# Editing a minibinder against DOPA 4,5-dioxygenase

The target is DOPA 4,5-dioxygenase, or possibly one domain of it. The site is a histidine-rich pocket bordered by loops that carry both charged and nonpolar side chains, and the binder is an 83-residue minibinder.

Target sequence: MNDKAAPYHAHIYYTLAHRAVAEDLHRRLGELKEAAGIAPILFVGQLRDRKVGPHPIPQFEIHFTKEKLGVIVPILESSGLTALVHPLTDDDLADHTSLAQWIGEPIELDLAPLDPPGMNKGVARFGKTDF

Starting binder: MYKKYIYKGIPVFIGEENAYIVVSKSAYEKFKEFIKEFRKKFGIKLKLVYQYDGVYEFEVPEEYGINKEEIKKLYEEAIKLFN

The two are predicted to dock like this:
Amino acid sequence: MNDKAAPYHAHIYYTLAHRAVAEDLHRRLGELKEAAGIAPILFVGQLRDRKVGPHPIPQFEIHFTKEKLGVIVPILESSGLTALVHPLTDDDLADHTSLAQWIGEPIELDLAPLDPPGMNKGVARFGKTDF
Amino acid sequence: MYKKYIYKGIPVFIGEENAYIVVSKSAYEKFKEFIKEFRKKFGIKLKLVYQYDGVYEFEVPEEYGINKEEIKKLYEEAIKLFN
Repeated sequence: MNDKAAPYHAHIYYTLAHRAVAEDLHRRLGELKEAAGIAPILFVGQLRDRKVGPHPIPQFEIHFTKEKLGVIVPILESSGLTALVHPLTDDDLADHTSLAQWIGEPIELDLAPLDPPGMNKGVARFGKTDF
Repeated sequence: MYKKYIYKGIPVFIGEENAYIVVSKSAYEKFKEFIKEFRKKFGIKLKLVYQYDGVYEFEVPEEYGINKEEIKKLYEEAIKLFN
């Protein structure tokens, strides 16, 4: 259970000049979230045209389980956009650094607000509210 | 970039280029006290606008009509007063 259901996030980065590319991908990923049966994506966040959290440029995020990497990663790789794929463990800093998988050119994240190692309880952290 | 402050033992981060105030996941329960005190002192209800990647980020809604520099000063005053 732990390996297949392990929580993952991906963040898809864009510039305002290329927002239309991100919008199209966002719509496609939303369709996957709404798929009947076994949906590959559990949450699709809104396009965030400003800095939020550790993300220094515009992005939106998706949440899914580890077993869906084989479906999600190829879609992101073909998008032409930079993306960060990471697990959600008890170590938020490691999730965004040593455990992160970058698609395209890595972006320097603002890691200062993240908890130090050992401060999180390691629970599936899928979104319910898209603020 | 964020500027770091301490509120009752927890780190609190204020955006240098924006008027957002941010705490880590572990700090959020204590930060709820700050939110209540901030509303009591200034009449402003902080709005949660991001809660993923191990952080909780809040803003002063634009409806209050307070510019970014004044908002940052209110946060700093609150941290000084509430500690």

All structures and binding effects here are computed by a model, with nothing measured in the lab. Each variant is made from the template, the best design so far, and replaces it only if predicted to bind better.

## D53H

Does D53H weaken or strengthen binding to the target?

Result: It greatly weakens predicted binding. In the template, the binder's D53 reaches from a loop into the pocket and hydrogen-bonds to target H11, H55, H86 and H96. With histidine there, the model cannot place the binder reliably. A small carboxylate probably suits these histidines much better than another ring does.

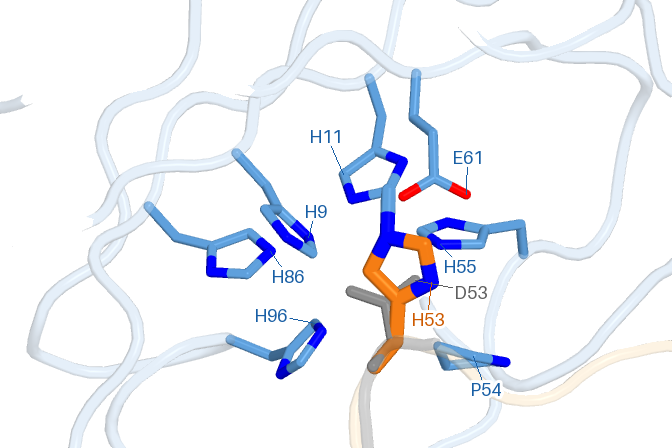
D53H, with the old side chain in gray, the new one in orange, and target residues including H11, H55, H86 and H96 in blue. These views use one predicted model apiece and draw its polar contacts as dashes; a bond that most other predictions lack is treated as absent in the text.

## D53L

Suppose D53L is present. Does the design become a poorer binder?

Result: Yes, it is predicted to be a far poorer one, and no dependable complex emerges. Leucine is branched much like aspartate, but its side chain cannot hydrogen-bond to the target's histidines. Shape alone appears insufficient in this pocket.

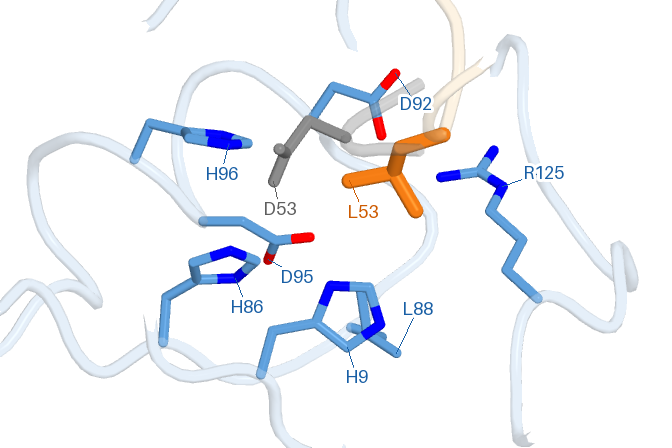
D53L beside target H9, H86, D92 and H96.

## S26V, D53M and E57D

What do S26V, D53M and E57D together do to binding?

Result: They severely impair modelled binding, leaving the binder's placement uncertain. Valine removes the hydroxyl that S26, in the binder's first helix, offers to target D115. Methionine removes the pocket carboxylate, and aspartate shortens the fifth-strand side chain that reaches the backbone of target G53. The blame cannot be divided among them.

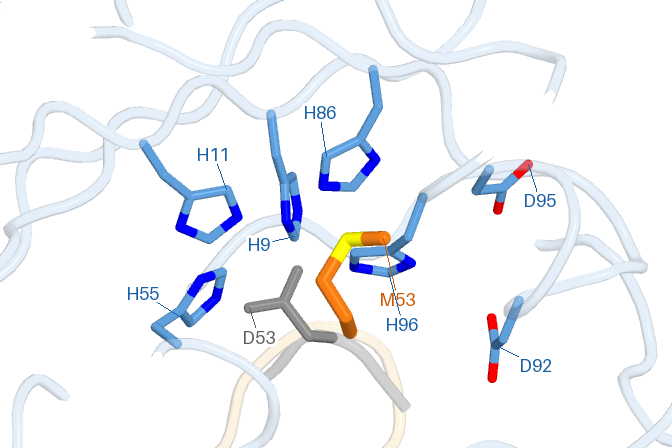
D53M laid onto the template's pose, near target H11, H55, H86 and H96.

## E57H

How does E57H affect affinity for the target?

Result: Predicted affinity increases greatly. Histidine keeps the fifth strand's hydrogen bond to the backbone of target G53 and adds packing against target V52. Elsewhere, binder Y52 gains contact with target F131, while binder Y50 loses contact with target G53. These modest shifts do not fully explain so large a gain. This variant becomes the template.

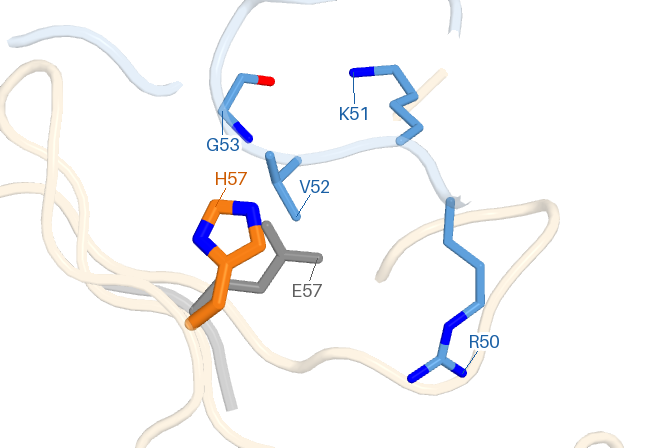
E57H next to target R50, K51, V52 and G53.

## K25R

Does K25R weaken or strengthen binding?

Result: It strengthens predicted binding. Lysine, in the binder's first helix, rests against target N120. Arginine keeps that contact and adds a salt bridge to target D92 and a hydrogen bond to the backbone of target T89. Its broad guanidinium group can serve several partners at once, which may outweigh lying against the positively charged target R125. K25R joins E57H in the template.

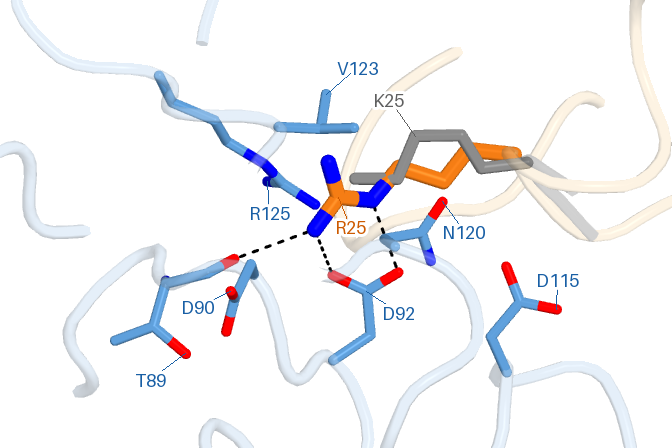
K25R among target T89, D92, N120 and R125.

## G15D

Suppose G15D is added. Is the design a poorer binder?

Result: Yes, a poorer one in the model. Neither residue at this second-strand position holds a steady contact with the target. Elsewhere, binder L48 and Q51 gain contact with target F131, while binder R25, V49 and Y50 lose hydrogen bonds to target T89, R48 and E61, respectively. Those losses may matter, but their link to the edit is unclear.

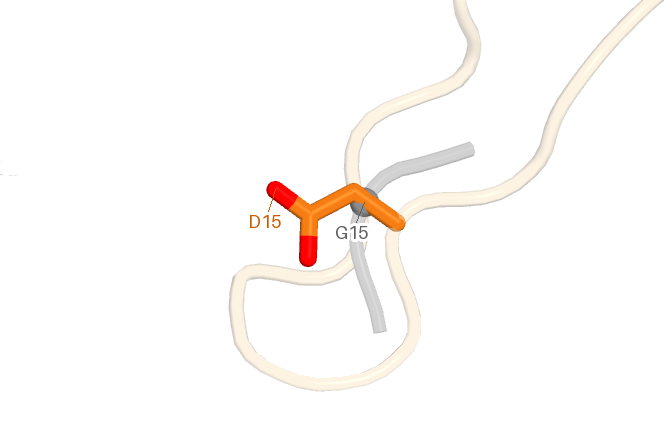
G15D, with no target residue close enough to draw.

## F13E, N18H and E59R

What happens to binding with F13E, N18H and E59R?

Result: Computed binding is badly impaired, and the model finds no convincing arrangement. In the template, second-strand F13 covers target A112 and P113, loop residue N18 grazes target K51, and fifth-strand E59 forms a salt bridge with target R50. Putting a charge on a nonpolar patch could hurt, as could turning attraction into repulsion, but neither is tested alone here.

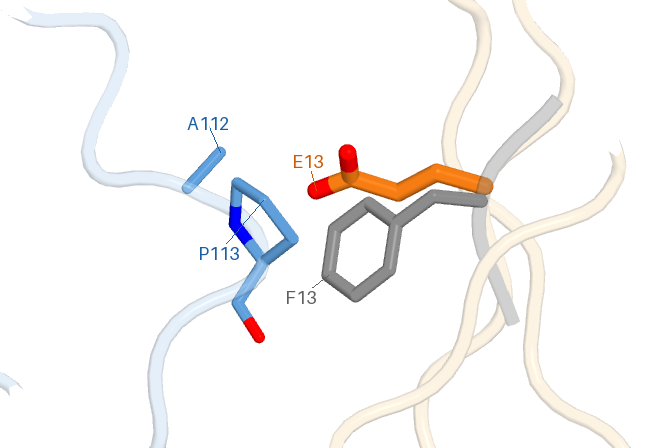
F13E laid onto the template's pose, beside target A112 and P113.

## Y20D, S24K and S26T

What is the effect of Y20D, S24K and S26T on affinity?

Result: Predicted affinity drops sharply, with no trustworthy complex to inspect. The template's third-strand Y20 lies against target R50 and hydrogen-bonds to it, while its S24 and S26 both hydrogen-bond to target D115. Although the new charges look complementary, they may lack the right size and reach. The individual effects remain unresolved.

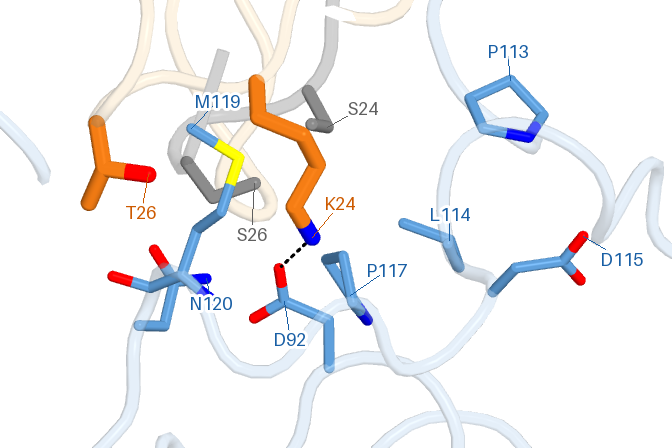
S24K and S26T near target P113, L114, D115 and M119.

## G54H

Is binding weaker or stronger with G54H?

Result: Much weaker, the model predicts. This glycine follows D53 in the binder's loop and only brushes target D92 and R125. Histidine packs against target R125 and hydrogen-bonds to it, but binder R25 loses its contacts with target T89, D92 and R125. The added ring seems to crowd the arginine away from its partners.

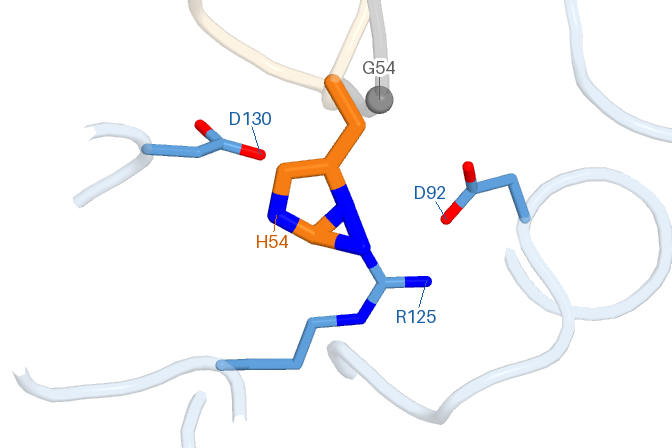
G54H beside target D92, R125 and D130.

## M1G, G15D and H57E

Suppose M1G, G15D and H57E are all present. Does the design bind more poorly?

Result: No, it is predicted to bind better. Binder position 1 skims target D110 before and after, and binder D15 only grazes target K51. The restored E57 keeps histidine's contacts with target V52 and G53, while binder N18 gains packing against target R50.

The contacts do not explain this outcome well. G15D alone fares worse in this same template, H57E undoes an earlier gain, and M1G is never isolated, so the credit belongs to the combination. The new template differs from the start by M1G, G15D and K25R.

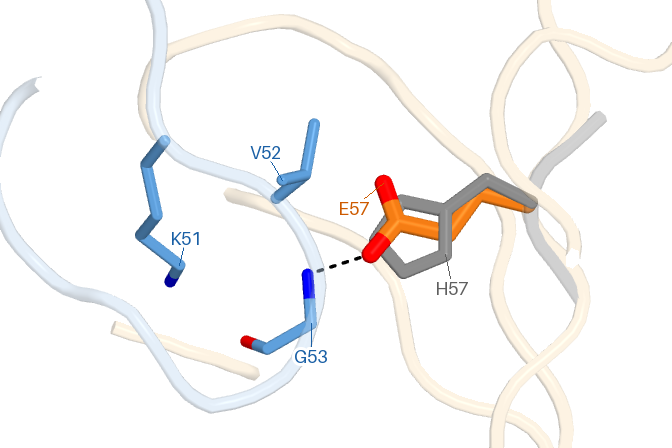
H57E alongside target K51, V52 and G53.

## V55W

What does V55W do to binding?

Result: It strongly impairs predicted binding. Valine on the binder's fifth strand sits against target P113, and tryptophan extends that contact to target G53 and P54. However, binder Y2, N18 and Y50 lose packing against target K51, R50 and E61, respectively. The bulky ring may wedge the surrounding surfaces apart.

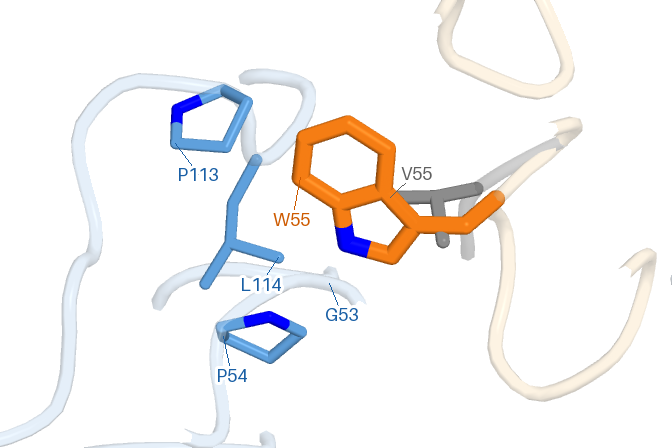
V55W with target G53, P54, P113 and L114.

## E57I

How does affinity respond to E57I?

Result: Modelled affinity falls steeply, and the binder has no reliable position on the target. Glutamate and histidine at this fifth-strand position both hydrogen-bond to the backbone of target G53. Isoleucine's side chain cannot, which suggests that a polar group matters here in addition to packing against target V52.

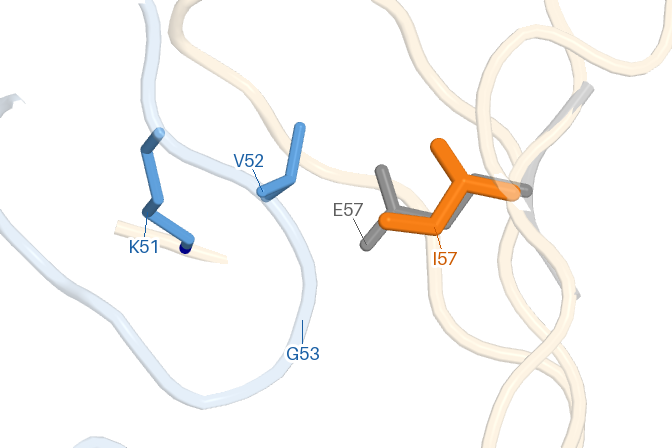
E57I laid onto the template's pose, near target K51, V52 and G53.

## Y50F

Does Y50F strengthen binding or weaken it?

Result: It weakens computed binding. Tyrosine on the binder's fourth strand packs against target R48, V52 and E61 and hydrogen-bonds to that glutamate. Phenylalanine still meets target R48 and V52 and picks up G53, but loses E61. Since the edit removes only a hydroxyl, the missing hydrogen bond is the likely cost.

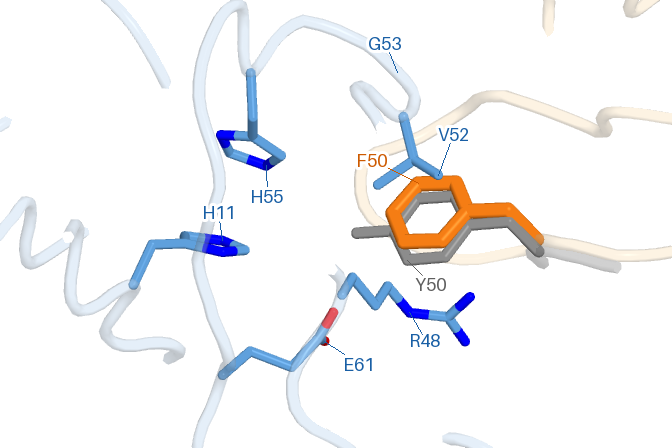
Y50F among target R48, V52, G53 and E61.

## F13L, S24Y and D53Q

Suppose the binder carries F13L, S24Y and D53Q. Is it a poorer binder?

Result: Yes, far poorer by prediction, and its docking is uncertain. Leucine replaces the ring over target A112 and P113, tyrosine adds bulk beside target D115, and glutamine puts a longer, neutral side chain in the pocket loop. Losing binder D53 is a plausible cause given the single edits there, though the other two may contribute.

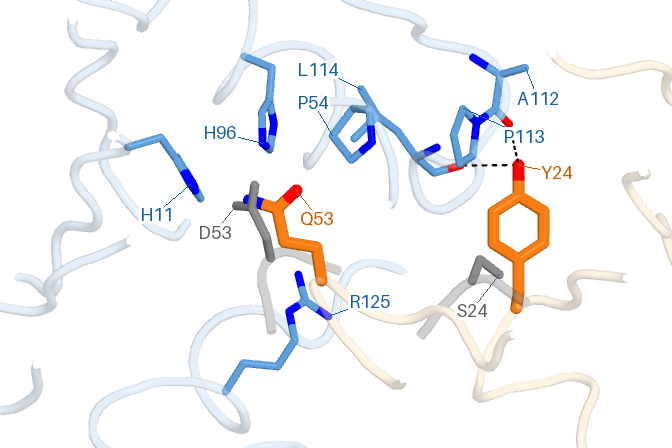
D53Q and S24Y with target H11, P54, H96, P113 and L114.

## D53E

What does D53E do to binding?

Result: It impairs predicted binding severely, despite preserving the charge. Glutamate still hydrogen-bonds to target H11, H86 and H96, but trades the bond to H55 for one to H9 and lies near the like-charged target E61. Binder R25 and V49 also lose hydrogen bonds to target T89 and R48. The extra methylene probably changes how the whole binder seats.

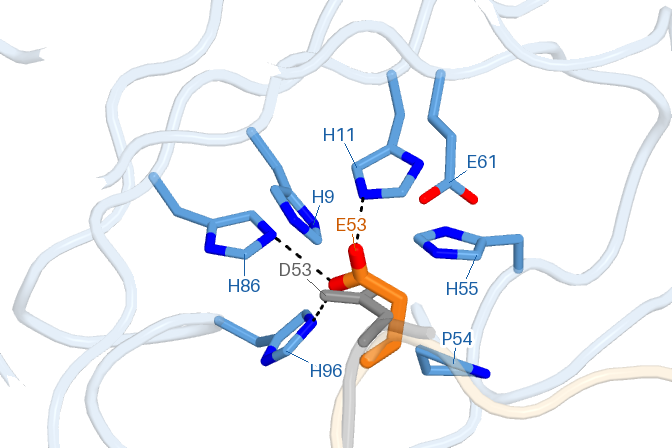
D53E among target H9, H11, H55, E61, H86 and H96.

## F13K

What effect does F13K have on affinity?

Result: Expected affinity decreases. Lysine on the second strand keeps phenylalanine's contact with target A112 and P113 and adds a hydrogen bond to the A112 backbone. Yet binder Y2 loses packing against target K51 and G53, as does binder Y50 against target E61. An aromatic ring may support this nonpolar patch better than a flexible, charged chain.

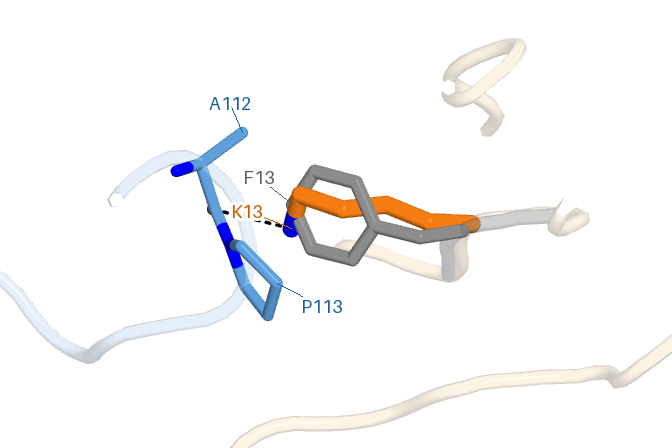
F13K next to target A112 and P113.

## V49Y

Does V49Y weaken or strengthen binding?

Result: Neither; predicted binding holds about steady. This fourth-strand residue hydrogen-bonds to target R48 through its backbone, and that bond survives the edit. Tyrosine adds a hydrogen bond to target R50 and packing against R50 and V52, but these bring no evident benefit. The template keeps valine.

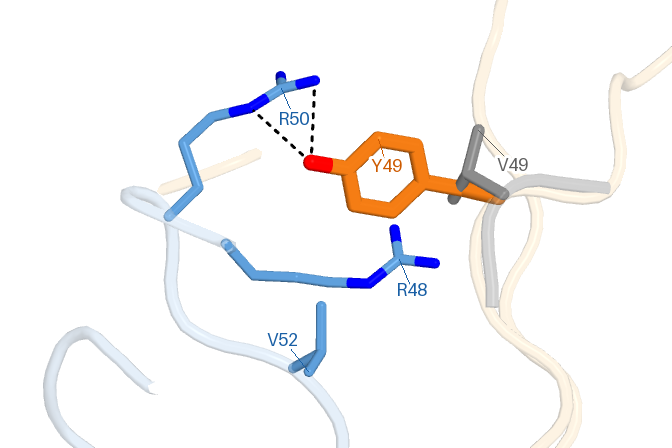
V49Y beside target R48, R50 and V52.

## N18E, Y20E and S26K

Suppose N18E, Y20E and S26K are combined. Does the design become a poorer binder?

Result: Yes, a much poorer one in the model. Both glutamates, in a loop and the third strand, form salt bridges with target R50, where the old residues made only packing or glancing contact. Binder K26 keeps its backbone hydrogen bond to target D115 but loses serine's side-chain bond. Binder Y2 and Y50 also lose some packing. These losses may outweigh the new charge pairs, though no single edit can be blamed.

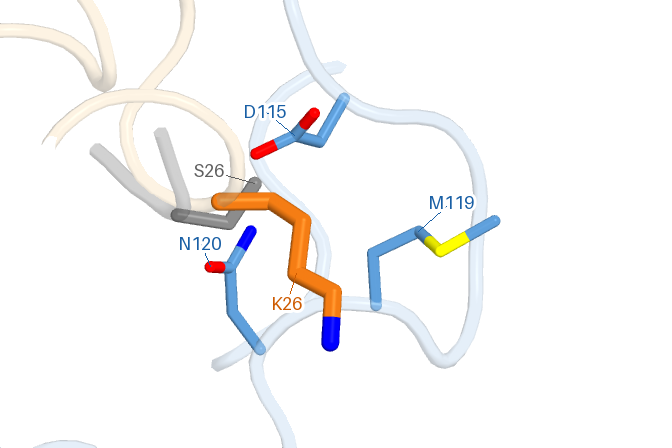
S26K near target D115, M119 and N120.

## The final design: M1G, G15D and K25R

The best design overall carries M1G, G15D and K25R, with position 57 back at glutamate. It is predicted to bind far better than the start, and its interface is modelled with confidence.

Final sequence: GYKKYIYKGIPVFIDEENAYIVVSRSAYEKFKEFIKEFRKKFGIKLKLVYQYDGVYEFEVPEEYGINKEEIKKLYEEAIKLFN

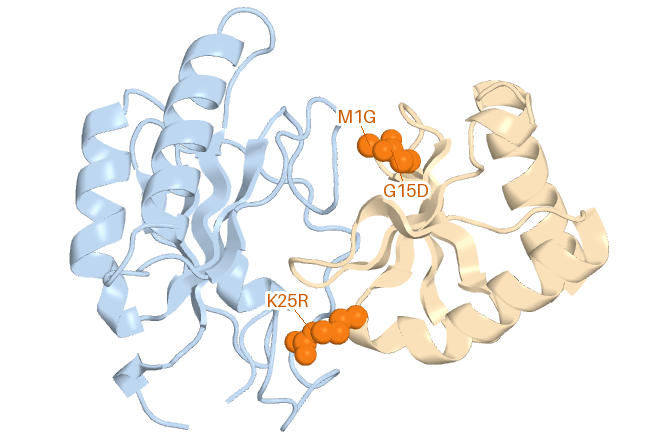
The whole final complex, with the target in pale blue, the binder in pale orange, and side chains that differ from the start as orange spheres.

## What this target wants from a binder

The predictions most consistently favor aspartate at binder position 53, facing target H11, H55, H86 and H96. Both charge and length seem to count, since every variant replacing it fares far worse, even with glutamate.

Around the pocket, they favor binder R25 reaching target D92 and T89, and binder Y50 offering its hydroxyl to target E61. Binder position 57 appears to need a side chain that can hydrogen-bond to the backbone of target G53, as glutamate and histidine do. Binder F13 and V55 supply nonpolar packing on target P113, alongside the unedited Y2. Serines at binder positions 24 and 26 appear to suit target D115, although that evidence comes only from combined edits.

The predictions disfavor bulk at binder positions 54 and 55, charge at 13, and nonpolar replacements at 53 or 57. Extra contacts with target R50 do not reliably help. Overall, they favor adding an interaction only where the existing network can stay in place.